The starting design is a 65-residue minibinder with three helices and a loop between the first two. Its target is an Hpt domain-containing protein from Xanthomonadales, and it has no well-defined position on that surface. All structures and binding outcomes here are computed, not measured.

Target: MNGVDSRLAELGARYQASLPIKRASVELAWQSLRAEASDPVRLESLQRVVHRIAGSAASYGYEEIGALASQVDEGLEALRHLDVARRNVASIDATLSALAPLFERLIDALARGCGPSPPIKRTH

Starting design: MSIAEKVLDVVEKYPEKARKKDGDEYSGYYLDRAILRMSKNKKAKEFVKEFRKMMREKRKKTQEQ

The two are predicted to dock like this:
């Protein structure tokens, strides 16, 4: 194995090993925000985790994770820019409910990225 | 030095710099910005594209074994 192949293997292995941690962080931050949807600190925490995944995943060859994280990041950014008069619990919760399917797909993609896939069939 | 080796040199050094600044070793968002800042040349996007290609190929080989 030449020096480039070995270095690629190390970088890829380190990034792949970080995916379970990234998945857990997204899950916790998402659940935390859903428990108190109007909390700007919880929104900031969630967006920071997602934003970092959106910025890294495609560079390491995880295109689906990157695309999903980018879509979630855009939705969270739109929520952050809601006018203060429009930031009521019902409006924020409706926006988060609309983002939930994207979050579920992102979390599932992070779980699939942690290692070789099990036997081929629909996973849930 | 090949373009692949140049890209690897930049990427391997970036995680430590990101950790010192914001504690996120694998932030690809900052990777793109760090490469552009370090390079200051019009090929910075080409470096990022080549890195993504190398990682996609490596991940594919790991699964094929």
């Amino acid at each position: 194995m030449n020096g480039v192949d070995s270095r690629l293997a190390e970088l890829g292995a380190r990034y792949q090993a970080s995916l379970p941690i990234k998945r857990a962080s997204v899950e916790l931050a998402w659940q935390s925000l859903r428990a108190e949807a109007s909390d700007p600190v919880r929104l900031e925490s969630l967006q920071r985790v997602v934003h970092r995944i959106a910025g890294s995943a495609a560079s390491y060859g995880y295109e689906e994770i990157g695309a999903l994280a980018s879509q979630v990041d855009e939705g969270l950014e739109a929520l952050r820019h809601l006018d203060v008069a429009r930031r009521n619990v019902a409006s924020i919760d409706a926006t988060l409910s609309a983002l939930a399917p994207l979050f579920e797909r992102l979390i599932d993609a992070l779980a699939r990225g942690c290692g070789p896939s099990p036997p081929i069939k629909r996973t849930h | 030095m090949s373009i692949a080796e140049k890209v690897l040199d930049v990427v391997e050094k970036y995680p430590e710099k990101a950790r010192k600044k914001d504690g996120d070793e694998y932030s690809g968002y900052y990777l793109d910005r760090a490469i552009l800042r370090m390079s200051k040349n019009k090929k910075a996007k080409e470096f990022v594209k080549e890195f993504r290609k190398m990682m996609r190929e490596k991940r594919k080989k790991t699964q094929e074994q």

The first round changes binder Glu25 to Tyr and Gly28 to Lys in the loop, and Tyr29 to Gln in helix 2. Without a settled pose, none has contacts we can assign. Predicted affinity stands about level with that of the reference, the best design so far, which remains the starting sequence. The variant is just as hard to place.

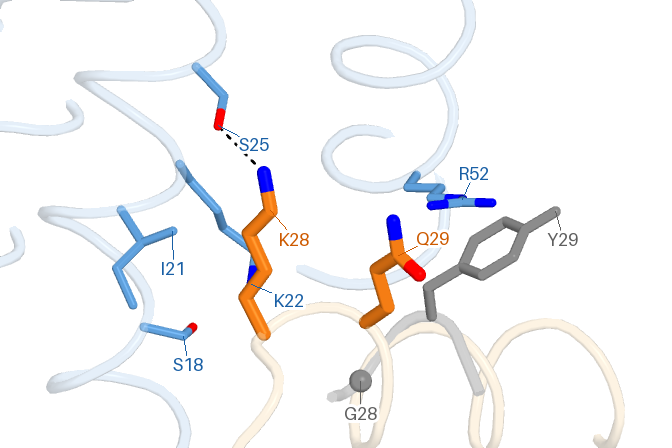
Gly28 to Lys and Tyr29 to Gln near target Ile21, Lys22 and Arg52, with old side chains gray, new ones orange and target residues blue. The close-ups each come from a single predicted structure, whose polar contacts are dashed; the text counts only contacts that most of the models share.

Next come Gly28 to Pro in the binder's loop, with Arg52 to Lys and Met54 to Ala in helix 3. With these, the binder likely ranks alongside the reference, and they are not kept. Stiffening the loop and trimming two side chains leaves the pose unresolved.

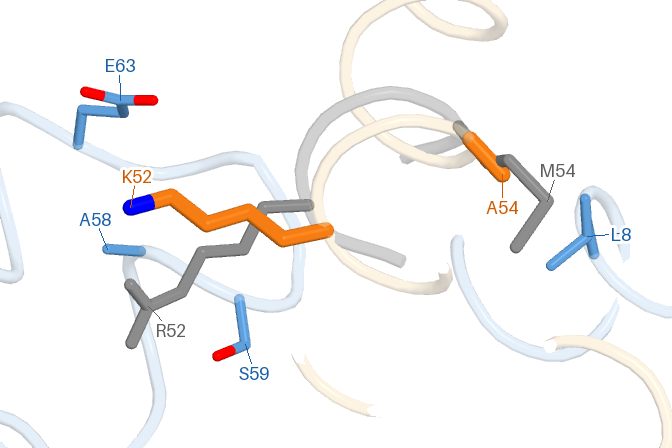
Arg52 to Lys and Met54 to Ala, with target Leu8, Ala58, Ser59 and Glu63.

Round three takes binder Glu12 to Tyr in helix 1, and Phe51 to Ile and Met55 to Gln in helix 3. This variant should bind less tightly than the reference. It has no reliable pose either, though losing an aromatic ring and making a methionine polar could both cost hydrophobic packing.

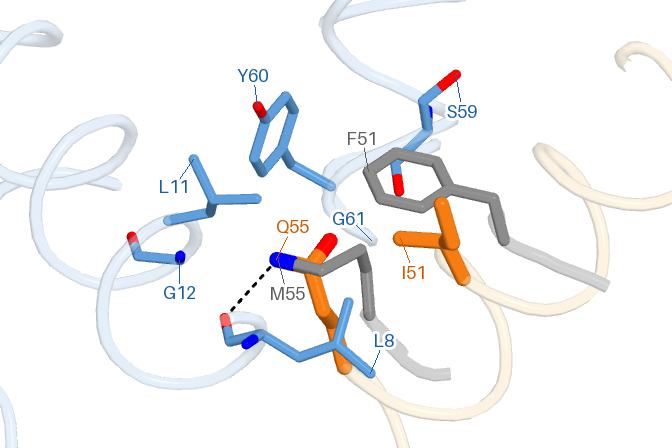
Met55 to Gln and Phe51 to Ile, with target Leu8, Leu11, Ser59 and Tyr60.

Round four changes binder Glu5 to Gln in helix 1, along with Phe51 to Leu and Met55 to Leu. Predicted binding is worse than that of the reference. There are still no contacts to read, but both helix 3 positions stay hydrophobic here, so shape may matter as well.

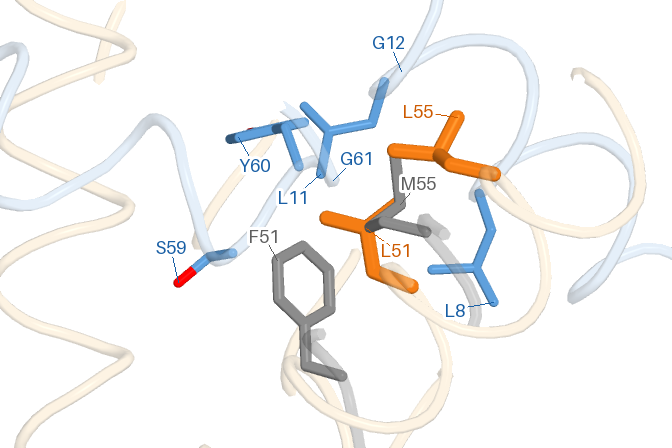
Met55 to Leu and Phe51 to Leu, with target Leu8, Leu11, Ser59 and Tyr60.

In round five, binder Met55 goes to Ile and Arg59 to Tyr, a turn apart on helix 3. The predicted effect on binding is unfavorable. Isoleucine is stiffer than methionine and tyrosine removes a charge, but without a pose I cannot say which matters.

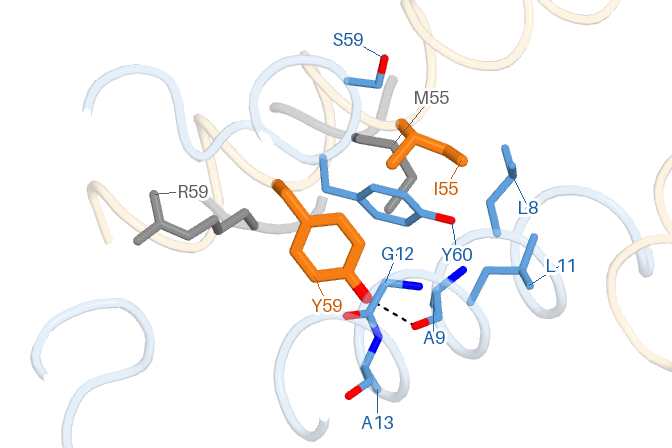
Arg59 to Tyr and Met55 to Ile, with target Leu8, Leu11, Ser59 and Tyr60.

Round six spans the binder: Leu8 to Trp in helix 1, Asp24 to Trp in the loop, Tyr29 to Leu and Met55 to Leu. Computed affinity falls below that of the reference, and the placement stays uncertain. Met55 is replaced in all of the last four variants, which is suggestive, though it never changes alone.

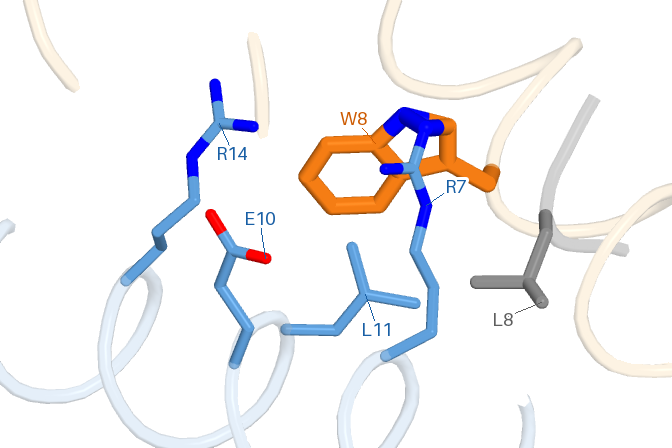
Leu8 to Trp, with target Arg7, Glu10, Leu11 and Arg14.

Round seven changes binder Asp9 to Asn in helix 1 and Asp24 to Glu in the loop, neither with known partners. With this pair, the binder likely ranks above the reference, and it becomes the new one. We now have a credible pose, in which Asn9 hydrogen-bonds to target Arg7 and Glu24 makes no lasting contact. That hardly explains the gain, since aspartate could also pair with arginine, and the two substitutions cannot be separated.

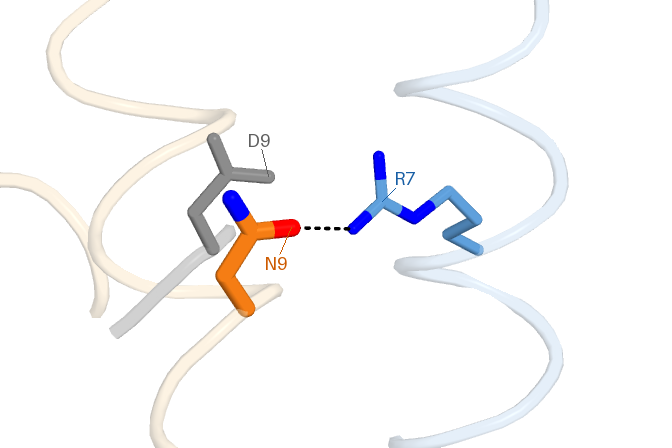
Asp9 to Asn, with target Arg7.

Round eight changes binder Asp32 to Pro in helix 2 and Thr62 to Tyr in helix 3. Asp32 forms a salt bridge with target Lys22, hydrogen-bonds to Ser56 and lies against Arg52, while Thr62 has no regular partner. The variant should bind far less tightly than the reference. The defined pose disappears, plausibly because proline removes a carboxylate suited to this basic patch and also strains the helix.

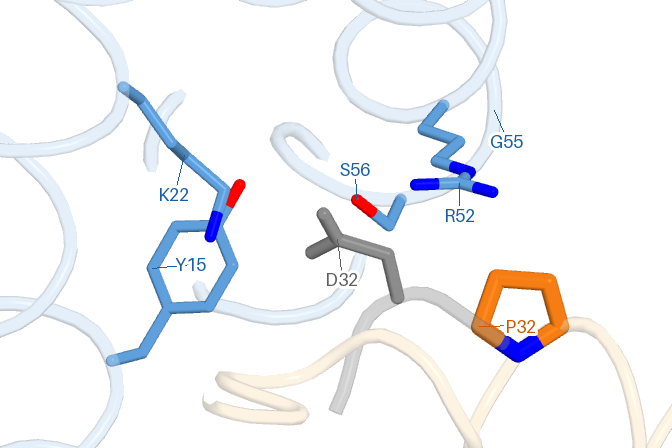
Asp32 to Pro, with target Tyr15, Lys22, Arg52 and Ser56.

Round nine combines binder Gly28 to Pro, Met54 to Ala and Thr62 to Tyr. Gly28 grazes target Ser18 and Lys22, Met54 rests on target Leu8, and Thr62 is free. Binding is predicted to be worse than that of the reference. Pro28 meets target Ile21 and makes a backbone hydrogen bond to Lys22, Tyr62 brushes Pro116, and binder Leu31 and Asp32 pick up target Leu11 and Tyr15. Ala54 loses its contact, but the balance of contacts does not clearly account for the decline.

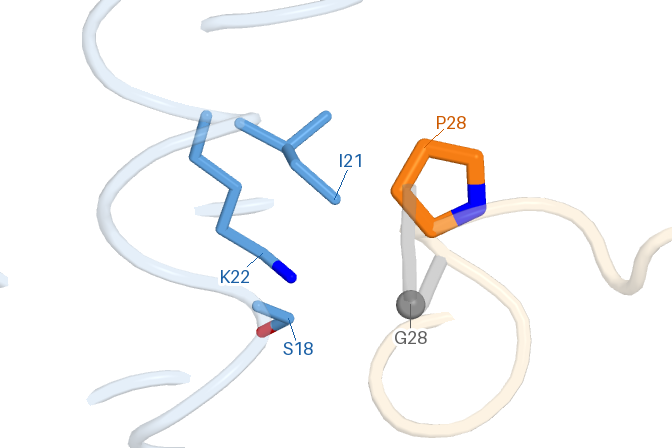
Gly28 to Pro, with target Ser18, Ile21 and Lys22.

Round ten changes binder Glu12 to Asp, Met55 to Glu and Arg59 to Lys. Glu12 pairs with target Arg7, Met55 sits against target Leu8, Ser59 and Tyr60, and Arg59 hydrogen-bonds to target Tyr62 and the Gly61 backbone. The prediction is strongly unfavorable, and the variant can no longer be placed. A charge in the methionine's largely hydrophobic site is a likely cause, though the other two substitutions keep their charges while giving up reach.

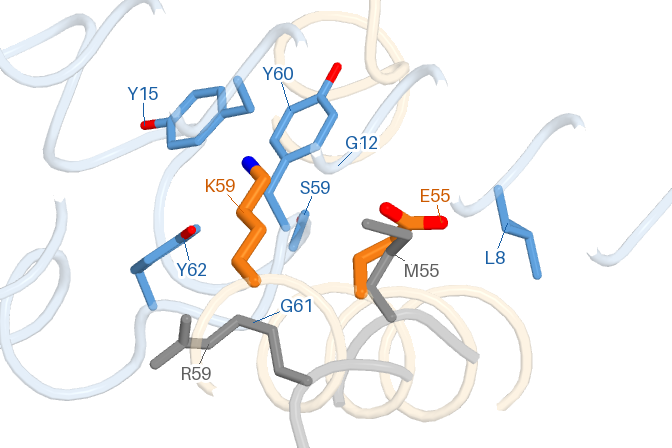
Arg59 to Lys and Met55 to Glu, with target Leu8, Ser59, Tyr60, Gly61 and Tyr62.

Round eleven takes binder Asn9 to Glu, Glu24 back to Asp, Leu31 to Glu and Arg56 to Lys. Asn9 bonds to target Arg7, Glu24 is unengaged, and Arg56 pairs with target Glu63. Leu31 nestles against target Arg14, Tyr15 and Tyr60, with a backbone hydrogen bond to the last. Predicted affinity stands far below that of the reference, and the pose is lost. I suspect the cost of burying a carboxylate between two tyrosines, but this round also undoes both substitutions that first gave a pose.

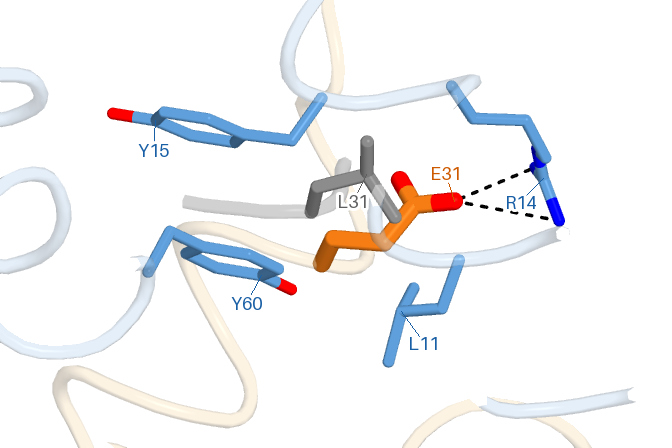
Leu31 to Glu, with target Leu11, Arg14, Tyr15 and Tyr60.

Round twelve changes binder Glu12 to Tyr, Pro15 to Gln, Tyr29 to Ala and Asp32 to Thr. Glu12 and Asp32 hold the salt bridges to target Arg7 and Lys22, Pro15 skims target Arg14, and Tyr29 leans on target Arg52. With these, the binder likely ranks far below the reference. No dependable pose remains, as one might expect when both salt bridges and an aromatic contact go together.

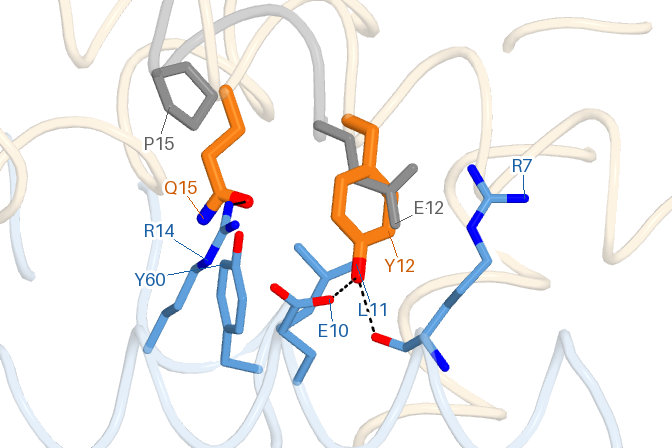
Glu12 to Tyr and Pro15 to Gln, with target Arg7, Leu11, Arg14 and Tyr60.

Round thirteen changes binder Pro15 to Ile in helix 1, Leu36 to Val in helix 2, and Thr62 to Tyr. Pro15 has only its glancing contact with target Arg14, Leu36 covers target Arg52 and Gly55, and Thr62 has no steady partner. This variant should bind far more tightly than the reference, and replaces it.

Ile15 now packs on target Leu11, taking over from binder Leu8 and Val11. Val36 keeps only target Gly55, Tyr62 reaches target Pro118 and Pro119, and binder Asp32 adds a hydrogen bond to target Tyr15. Isoleucine plausibly offers both a better hydrophobic contact and a more regular helix than proline. Still, none of the three is tested alone, and Tyr62 also appeared in two weaker variants.

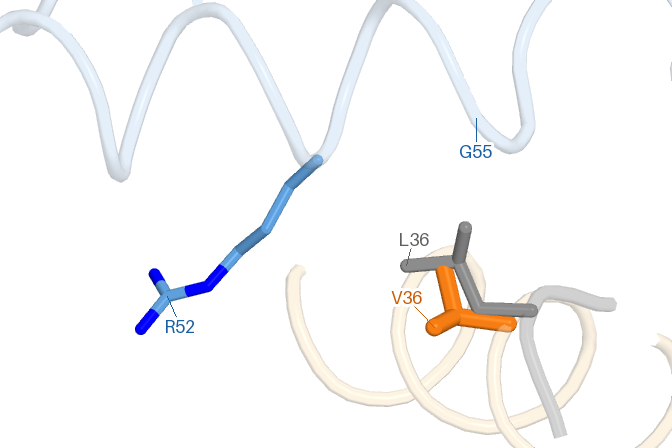
Leu36 to Val, with target Arg52 and Gly55.

Round fourteen changes binder Tyr29 to Trp and Asp32 to Pro. Tyr29 lies against target Lys22 and Arg52, while Asp32 links target Tyr15, Lys22 and Ser56. Predicted binding is far worse than that of the reference. The pose shifts, leaving Trp29 on target Arg52 alone and Pro32 against Gly55 and Ser56 without the polar bonds. Binder Leu31 loses its hold on target Arg14 and Tyr15, and binder Arg19 comes close to the like charge of Arg14. All three variants lacking Asp32 have fared much worse, suggesting that it anchors helix 2.

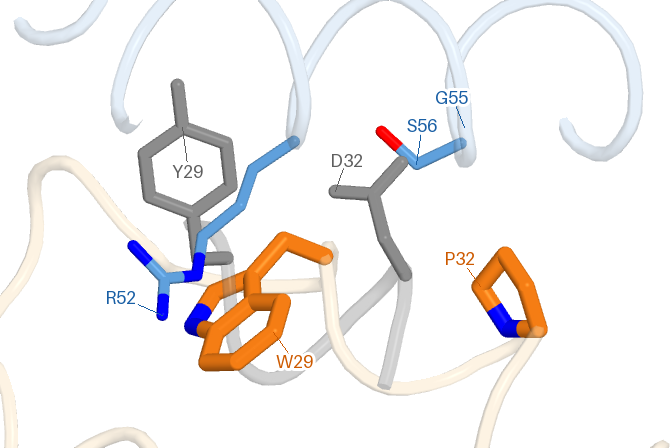
Asp32 to Pro and Tyr29 to Trp, with target Arg52, Gly55 and Ser56.

Round fifteen takes binder Glu5 to Tyr, Ser27 to Val and Gly28 to Leu. Glu5 lightly touches target Val4 and Arg7, Ser27 rests on Ile21, and Gly28 grazes Ser18 and Lys22. The computed effect is strongly unfavorable. Tyr5 only brushes target Arg7, Val27 leaves Ile21 for a faint contact with Arg14, and Leu28 presses on Ser18. Binder Glu24 gains a salt bridge to target Arg14, but Tyr29 loses target Lys22 and Asp32 loses its bond to target Tyr15. The bulkier loop may be disturbing the start of helix 2.

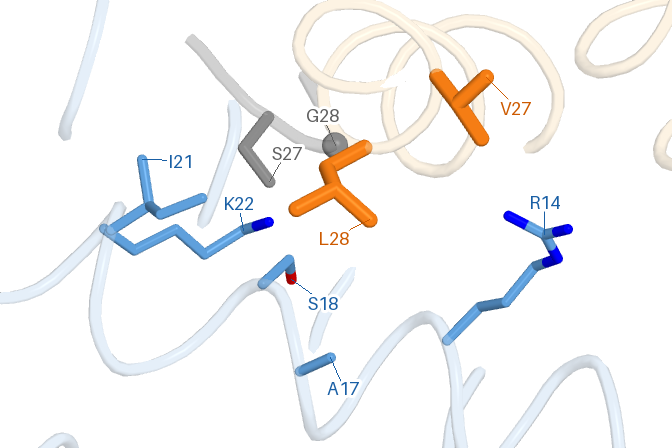
Gly28 to Leu and Ser27 to Val, with target Arg14, Ser18, Ile21 and Lys22.

Round sixteen changes binder Tyr29 to Trp, Arg33 to Tyr, Met54 to Ala and Lys58 to Tyr. Tyr29 touches target Lys22 and Arg52, and Arg33 sits close to the like charge of that same arginine. Met54 rests on target Leu8, and Lys58 on Leu8 and Ala9. Predicted affinity stands above that of the reference, so all four are kept.

Trp29 extends to target Val49 and Ile53, while Tyr33 packs on and hydrogen-bonds to target Arg52, presumably relieving the repulsion. Ala54 stays on target Leu8, and Tyr58 adds Asp5. Binder Ile15 also gains target Tyr60, and binder Lys61 pairs with target Asp5. The credit cannot be divided, but Trp29 now succeeding alongside Asp32 points to the proline as the trouble in round fourteen.

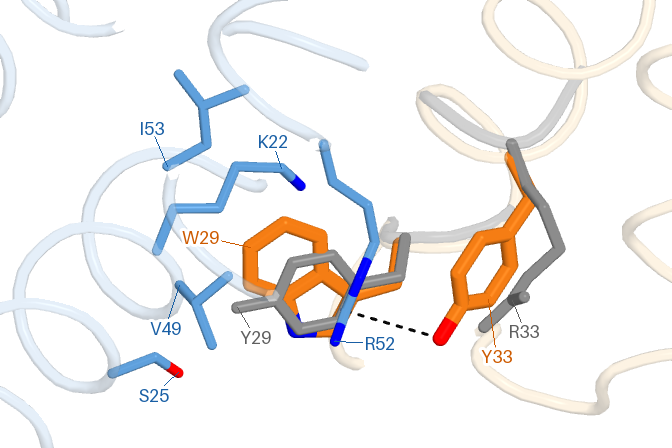
Tyr29 to Trp and Arg33 to Tyr, with target Lys22, Val49, Arg52 and Ile53.

This is the best design of the run, predicted to bind far better than the start and with a well-defined interface. It carries Asn9, Ile15, Glu24, Trp29, Tyr33, Val36, Ala54, Tyr58 and Tyr62, the last now lying against target Met1 and Asp5.

Final design: MSIAEKVLNVVEKYIEKARKKDGEEYSGWYLDYAIVRMSKNKKAKEFVKEFRKAMREYRKKYQEQ

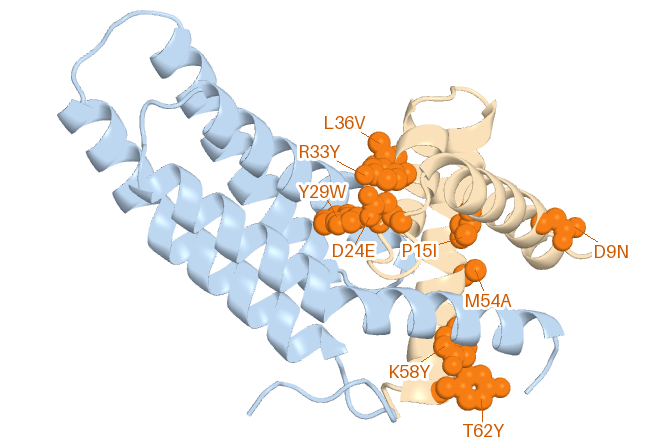
The final complex, target pale blue and binder pale orange, with side chains that differ from the start as orange spheres.

For this target, the predictions favor a hydrophobic center with matched polar groups around it. Binder Ile15, Leu31, Ile35, Phe51 and Met55 cover the surface formed by target Leu8, Leu11, Tyr15 and Tyr60. Helix 2 does best with an aspartate at 32 for target Tyr15, Lys22 and Ser56, and with aromatics at 29 and 33 against target Arg52. At the edges, binder Asn9 and Glu12 meet target Arg7, binder Arg52 and Arg56 meet Glu63, Arg59 meets the Gly61 backbone, and Tyr58, Lys61 and Tyr62 surround Asp5.

The predictions argue against replacing binder Asp32, Phe51 or Met55, burying a charge at 31 or 55, adding bulk at 27 and 28, or facing target Arg52 with another positive charge. Because every round changed several residues, each of these preferences is an inference from combinations.